Interviewer: How does a binder grip a mostly helical surface where a small nonpolar patch of alanine and isoleucine lies among charged lysines, glutamates and an aspartate? That is the problem at this site on a Roadblock/LAMTOR2 domain-containing protein from a Latescibacteria bacterium.

The target is: MEALEKALDILRNEAEAEGSMIVGRDGLTLSQVGAIGDVESIGALASNSLRSPQSLGEQLGNGGLVQVLMQFERGVVVVEPLTEDYVLVMVAGEDANIGMMRYALRKHKVDLIEALT

The starting binder, a nanobody numbered sequentially along its chain, is: EVQLVESGGGQVETGGSLRLSCQASGSIDRIIFTAWFRQRPGKEREFVATISNRGGTETYGSSVKGRFTISRDNAKSTVYLQMNSLKPEDTAVYYCYAAMKGSESWGQGTQVTVSS

The predicted pose of the binder on its target:
């Protein structure tokens, strides 16, 4: 747990994100760092957010879902499958640097997956 | 179990350089990443730099980026922190850290003092 939290916090800081969490496909939170708000609600919503994008990718013949990025008026949320059982959620505010968030995710994903499996 | 031993700390003037070493022993094949943290006087322990075991990717804290370099010598089971352009604000106890699945290890720490 502590190593997973450190890996998650290193990712959050490089991405300049406000918060990051790892949540199970069942919606239950495994690990969290930073400022996220209502962790249980956000984890469940983020986990559920993967269904429609996956169906869209299947309809188009594009293969498995890699990442969902949602840009809102005052923030950004990235949801990325890590393993069959776990999903990464990263939240950022109005000053989000989407390129940096995606770069940091790509850079740290292997270490996070290794810590989970 | 992984054991970590730091060395290379000492006193240096502003603008100088030091290289810290962290030698790992034990179940080192289980390490996911190795990192340096530091604790400045009166502050909490903070992240400095990390290097991934498999990918070799490096990440730096904002206050040291461009001045510090983390590297690894697999033959010696040693991770290094090259610290250049040192400032008085870099004065701290530097700790080596290793992350494994479900566990972690810390070294004993090595003092770095940067004088004006």
């Amino acid at each position: 747990m502590e190593a997973l939290e450190k890996a998650l916090d290193i990712l959050r800081n490089e991405a300049e994100a406000e918060g990051s969490m790892i949540v199970g496909r069942d919606g239950l939170t495994l690990s969290q760092v930073g400022a996220i708000g209502d962790v249980e609600s956000i984890g469940a919503l983020a986990s559920n957010s993967l269904r429609s994008p996956q169906s869209l990718g299947e309809q188009l013949g594009n293969g498995g879902l890699v990442q969902v990025l949602m840009q809102f008026e005052r923030g950004v949320v990235v949801v990325e499958p890590l393993t069959e059982d776990y999903v990464l959620v990263m939240v950022a505010g109005e000053d989000a640097n989407i390129g940096m968030m995606r770069y940091a995710l790509r850079k740290h994903k292997v270490d996070l997956i290794e810590a989970l499996t | 179990e992984v054991q970590l031993v730091e060395s290379g700390g000492g006193q240096v003037e502003t603008g100088g350089s030091l290289r810290l070493s962290c030698q790992a022993s034990g179940s080192i094949d289980r390490i996911i990443f190795t990192a340096w943290f530091r604790q400045r006087p009166g502050k909490e322990r903070e992240f400095v730099a990390t290097i991934s075991n498999r990918g070799g990717t490096e990440t730096y804290g904002s206050s040291v980026k461009g001045r510090f370099t983390i590297s690894r010598d697999n033959a010696k089971s040693t991770v290094y922190l090259q610290m250049n352009s040192l400032k008085p604000e870099d004065t701290a106890v530097y700790y080596c850290y290793a992350a494994m699945k479900g566990s972690e290890s810390w070294g004993q720490g090595t003092q770095v003092t940067v004088s004006s």

Designer: In general, it has to cover the nonpolar patch while leaving the charges with partners or with water. All the structures and changes in binding here come from computation, not measurement. Each design edits the best nanobody so far, which I call the template.

Interviewer: What happens with S52Y/E58W?

Designer: Both positions are in CDR2. Ser52 hydrogen-bonds to target Asp111, and Glu58 bonds through its backbone to target Lys107. The design ranks far worse than the template, with no reliable binding pose. Two large rings may crowd the loop, but their effects can't be separated.

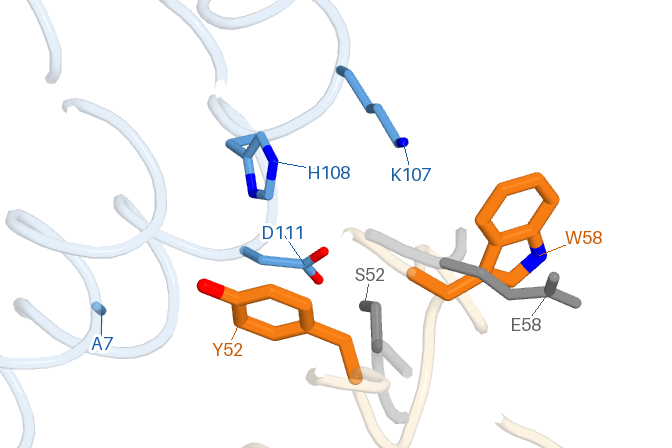
S52Y/E58W, with old side chains in gray, new ones in orange, and target Ala7, Lys107, His108 and Asp111 in blue. Only one of the repeated predictions is pictured each time, with dashes for its possible hydrogen bonds; the text counts only contacts that most of the models share.

Interviewer: And F33Y/E104I?

Designer: Phe33 in CDR1 rests on target Ala7 and Ile10. Glu104 in CDR3 forms a salt bridge with target Lys6 and lies against the like-charged Glu2. This pair scores far below the template and cannot be placed with confidence. Burying a hydroxyl or losing the salt bridge could each be responsible.

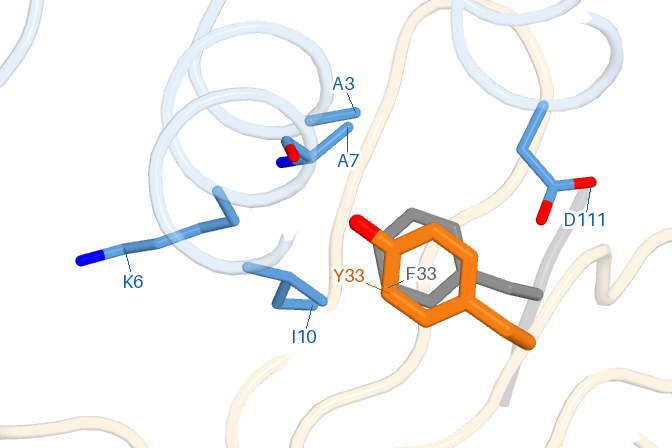
F33Y among target Ala3, Lys6, Ala7, Ile10 and Asp111.

Interviewer: What about T59R?

Designer: Thr59 in CDR2 touches target Ile10, Glu14 and His108, and hydrogen-bonds to Lys107 and His108. Arginine comes out far behind in the prediction, with no dependable pose. Threonine offers a methyl and a hydroxyl close to the backbone, a compact fit that a long, charged chain probably cannot reproduce.

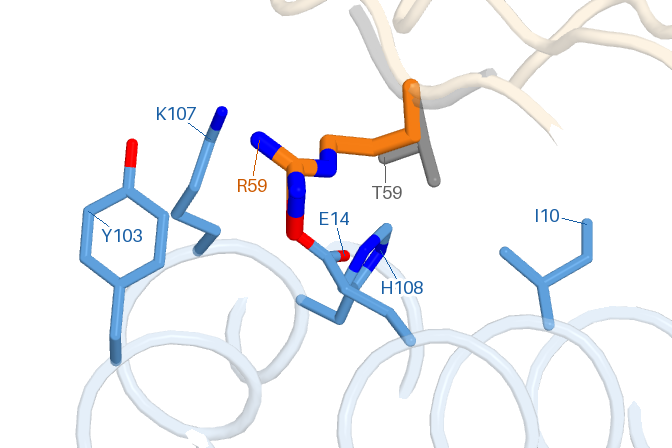
T59R beside target Ile10, Glu14, Lys107 and His108.

Interviewer: How does F33Y/T59R fare?

Designer: It alters both the ring over target Ala7 and Ile10 and the threonine bonded to target Lys107 and His108. It ranks far worse, and its placement is uncertain. T59R alone does as much, so this says little about tyrosine.

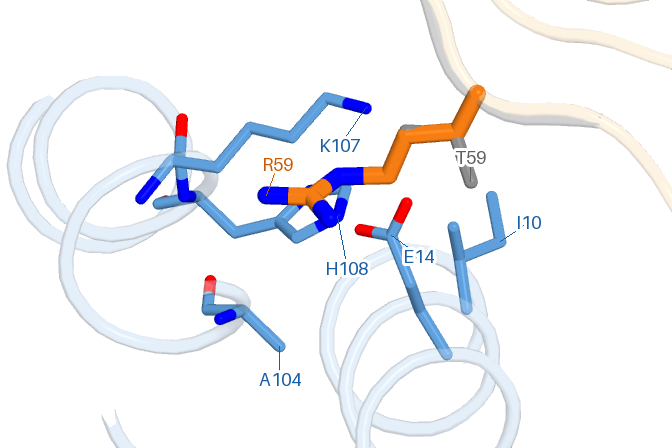
T59R laid onto the earlier pose, near target Ile10, Glu14, Lys107 and His108.

Interviewer: What does T57S do?

Designer: Thr57 in CDR2 leans against target Lys107. The design scores above the template and replaces it. Ser57 touches the same lysine, so its contacts don't explain why removing a methyl helps.

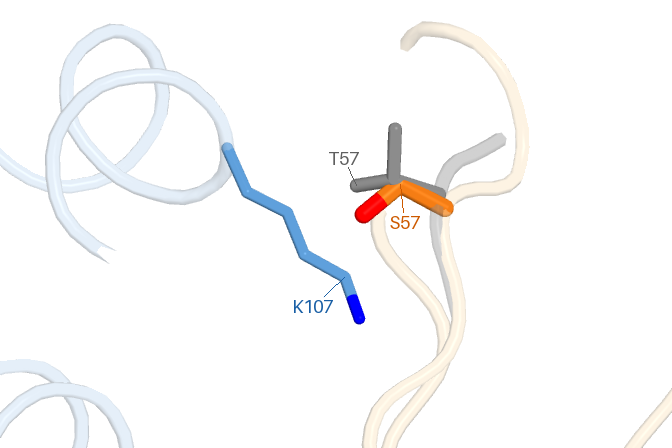
T57S next to target Lys107.

Interviewer: And A99D/S103R?

Designer: In CDR3, Ala99 sits against target Ala3, which Ser103 only grazes. The pair comes out far behind in the prediction, and no clear pose emerges. A carboxylate pressed against a nonpolar methyl seems costly, though the arginine may contribute too.

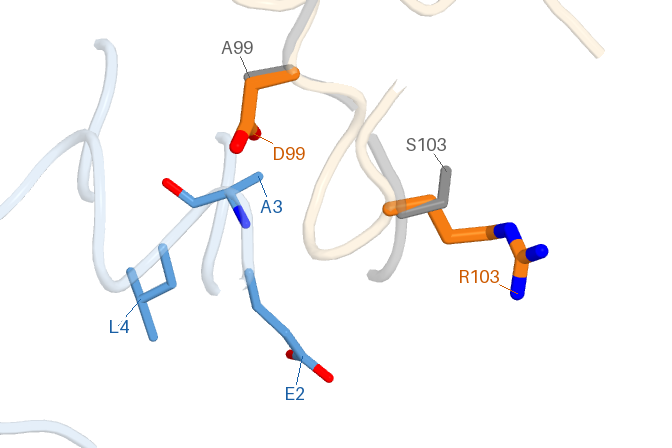
A99D/S103R laid onto the earlier pose, near target Glu2, Ala3 and Leu4.

Interviewer: What comes of T59Y?

Designer: In this template, Thr59 touches target Ile10 and hydrogen-bonds to Glu14, Lys107 and His108. Tyrosine scores far below it, without a trustworthy pose. It keeps a hydroxyl but holds it much farther out, so, like arginine, it is probably too large for this spot.

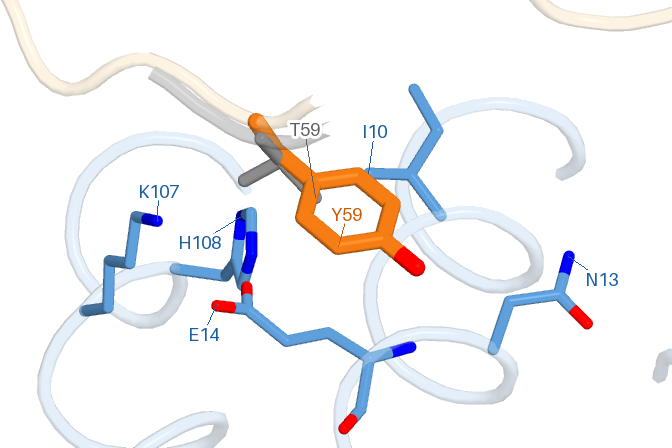
T59Y with target Ile10, Asn13, Glu14, Lys107 and His108.

Interviewer: What about A99G?

Designer: That removes the CDR3 methyl resting on target Ala3. The design ranks better and becomes the template, carrying T57S along. Gly99 hardly reaches Ala3, and the binder's Phe33 loses its contact with target Ile10. Lost contacts don't explain a gain, but the extra room or backbone freedom may let the loop settle more comfortably.

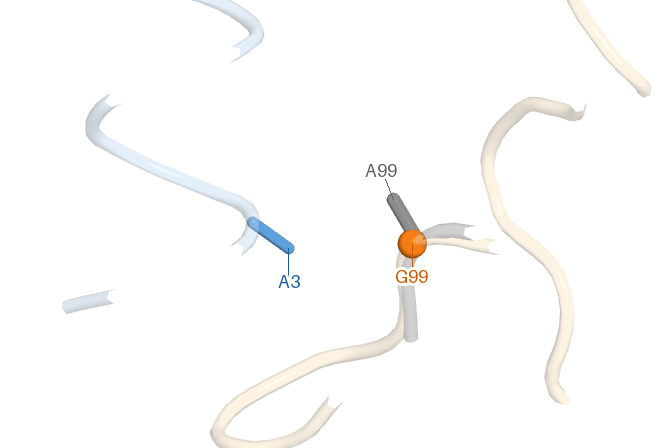
A99G beside target Ala3.

Interviewer: And G99V?

Designer: Gly99 only brushes target Ala3. Valine ranks far worse, leaving the binding pose unresolved. A light contact need not mean a cavity waiting to be filled, and a branched side chain may push the target helix away.

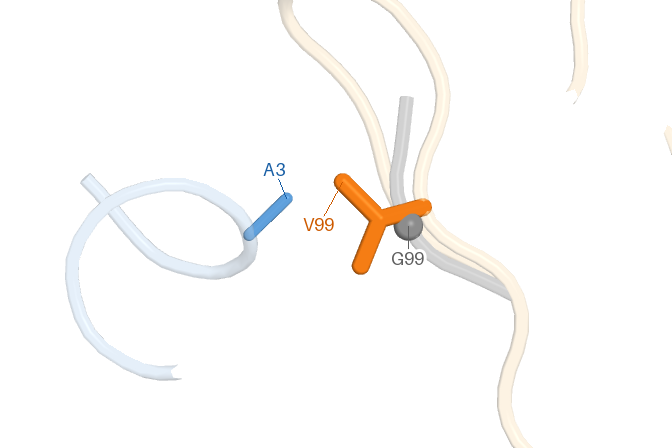
G99V laid onto the earlier pose, beside target Ala3.

Interviewer: How does S52H do?

Designer: It replaces the CDR2 hydroxyl bonded to target Asp111. The design comes out far behind in the prediction and has no reliable pose. Here the edit at position 52 stands alone, suggesting that serine's short reach suits the aspartate and that a ring fits poorly, even one able to hydrogen-bond.

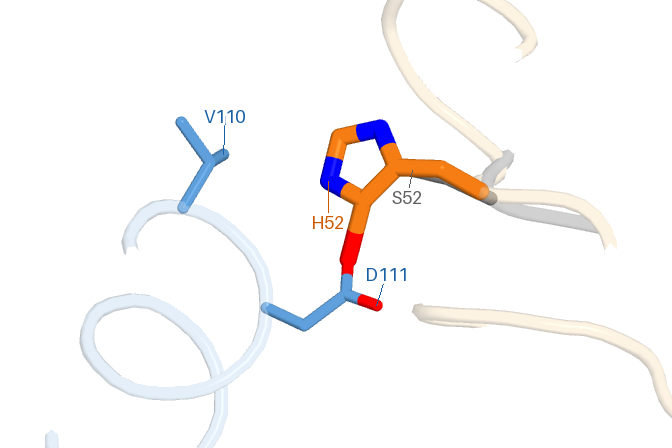
S52H near target Val110 and Asp111.

Interviewer: What happens with F33H?

Designer: Phe33 now lies on target Ala3 and Ala7. Histidine scores far below the template, with no convincing placement. Its smaller, more polar ring is probably a poor cover for alanine methyls, which offer its nitrogens no partner.

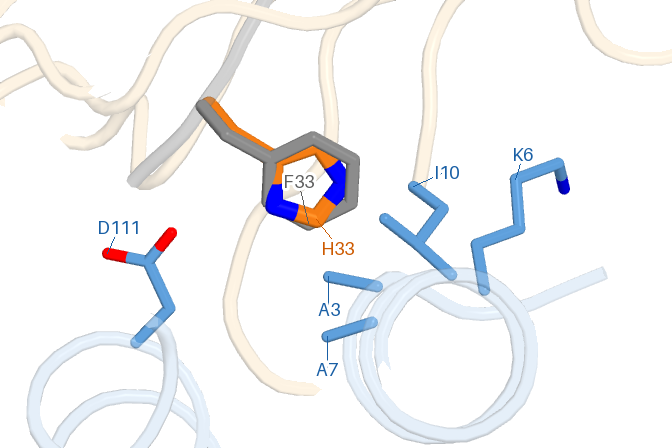
F33H among target Ala3, Lys6, Ala7, Ile10 and Asp111.

Interviewer: And G99S?

Designer: The starting point is again the glycine skimming target Ala3. Serine ranks far worse, and the complex is uncertain. With alanine, valine and serine all behind glycine, the likeliest reading is that this position needs minimal bulk or a backbone shape that glycine adopts most easily.

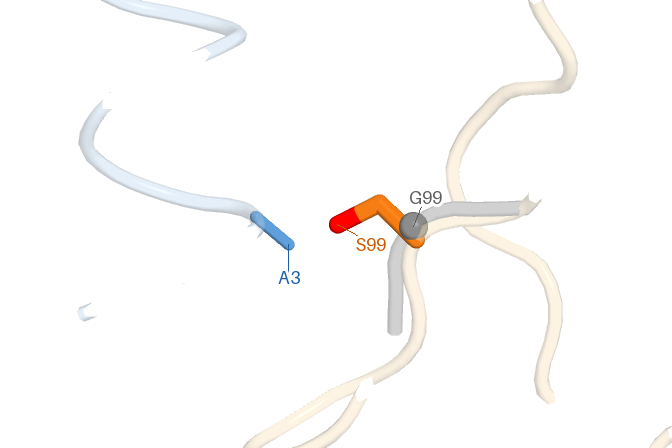
G99S laid onto the earlier pose, next to target Ala3.

Interviewer: What about I32R/S52N?

Designer: Ile32 in CDR1 lies across target Asp111, Glu114 and Ala115, while Ser52 bonds to that same aspartate. The design scores far below the template and yields no dependable pose. Arginine might seem suited to acidic neighbours, but any attraction may be outweighed by losing isoleucine's packing or serine's bond. Neither edit can be singled out.

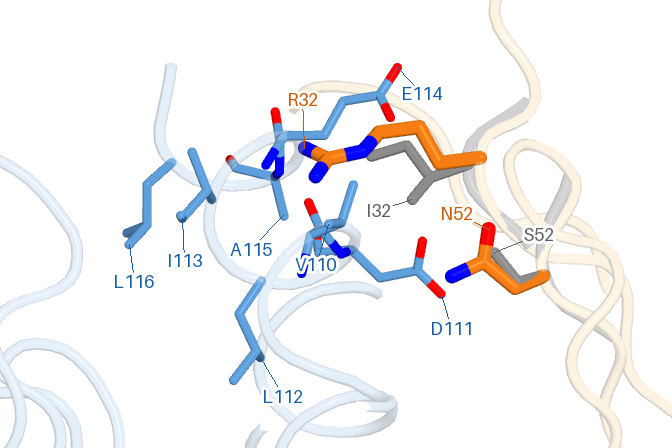
I32R/S52N laid onto the earlier pose, near target Asp111, Glu114 and Ala115.

Interviewer: How does F33W fare?

Designer: It enlarges the ring covering target Ala3 and Ala7. The design ranks about level with the template, so phenylalanine stays. Trp33 keeps both contacts and also reaches target Lys6 and Ile10, while the binder's Thr59 regains a hydrogen bond to target Glu14. A large, mostly nonpolar ring seems sufficient, and the added contacts bring no clear predicted benefit.

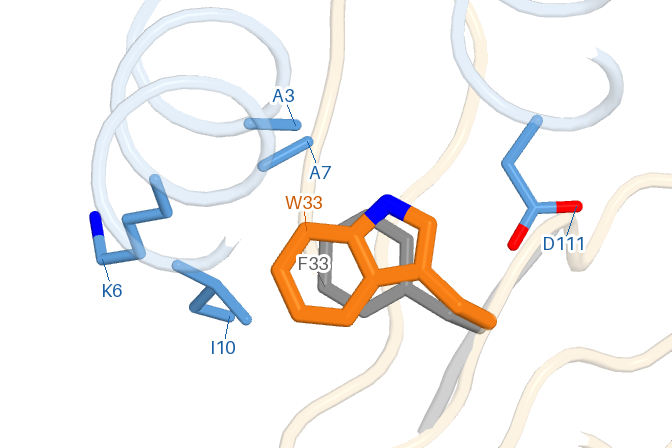
F33W with target Ala3, Lys6, Ala7, Ile10 and Asp111.

Interviewer: And E58L?

Designer: Glu58 holds target Lys107 through a backbone hydrogen bond. Leucine scores about the same and is not carried forward. Leu58 makes the same bond, which presumably depends little on which of these side chains is attached.

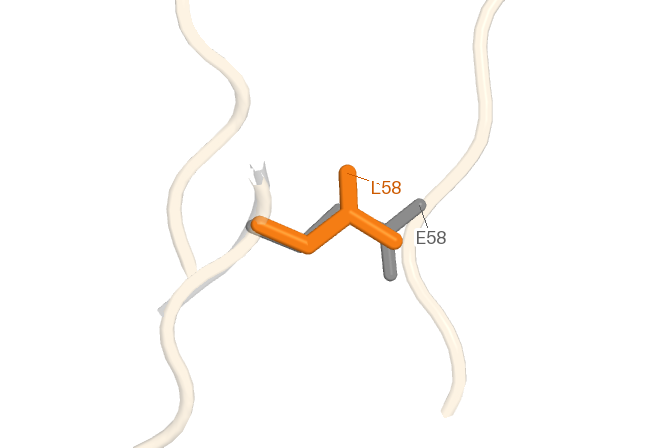
E58L, with no target residue close enough to be drawn.

Interviewer: What does R54A/K101S do?

Designer: Arg54 in CDR2 lies against target Glu114 and forms a salt bridge with it. Lys101 in CDR3 touches target Thr117 and hydrogen-bonds to its backbone. The design comes out ahead in the prediction, and both edits enter the template. Ala54 gives up the salt bridge and just grazes target Val110 and Glu114, while Ser101 touches target Ala115 and bonds to its backbone. Shorter side chains may cost less to immobilize and strip of water, but neither edit can take the credit alone.

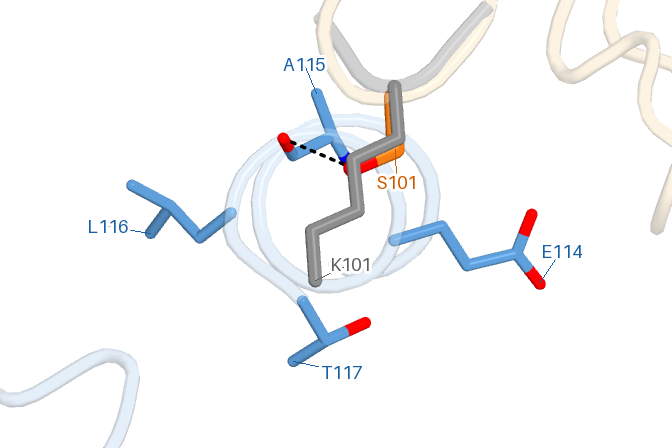
K101S beside target Glu114, Ala115, Leu116 and Thr117.

Interviewer: What about F33Q?

Designer: In this template, Phe33 rests on target Ala7. Glutamine ranks far worse, with no reliable pose. As with histidine, a polar side chain probably fails to supply the broad nonpolar face that phenylalanine and tryptophan share.

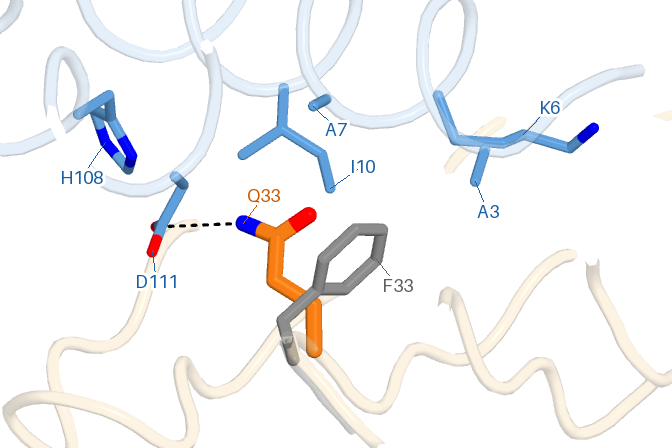
F33Q among target Ala3, Lys6, Ala7, Ile10, His108 and Asp111.

Interviewer: Which design is best overall?

Designer: The one carrying R54A/T57S/A99G/K101S. It ranks far better than the starting nanobody, and its interface is predicted with confidence, though whether it really binds is unknown.

Its sequence is: EVQLVESGGGQVETGGSLRLSCQASGSIDRIIFTAWFRQRPGKEREFVATISNAGGSETYGSSVKGRFTISRDNAKSTVYLQMNSLKPEDTAVYYCYAGMSGSESWGQGTQVTVSS

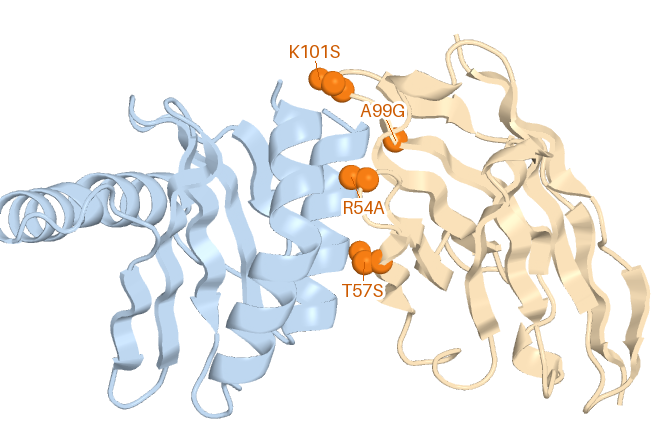
The whole final complex, with the target in pale blue, the binder in pale orange, and side chains that differ from the start as orange spheres.

Interviewer: So what does this target want from a binder?

Designer: The predictions favor nonpolar cover for the helix near the target's N-terminus. Binder position 33, over target Ala7, does best with phenylalanine or tryptophan. The binder's Phe47 and Thr50 meet target Ile10, and its Phe37, Tyr97 and Trp106 surround target Lys6, though no edit probes those. The binder's Ile32 packing and Glu104 salt bridge also persist, but are edited only in pairs.

In CDR2, the predictions favor short hydroxyl side chains: Ser52 for target Asp111, and Thr59 for target Lys107 and His108. Binder position 58 contributes through its backbone and accepts glutamate or leucine.

Every retained edit makes a binder residue smaller: serine at 57, glycine at 99, and alanine at 54 together with serine at 101. The predictions therefore favor a trim binding face that avoids bulk at 52 and 59, histidine or glutamine at 33, and even a small side chain at 99.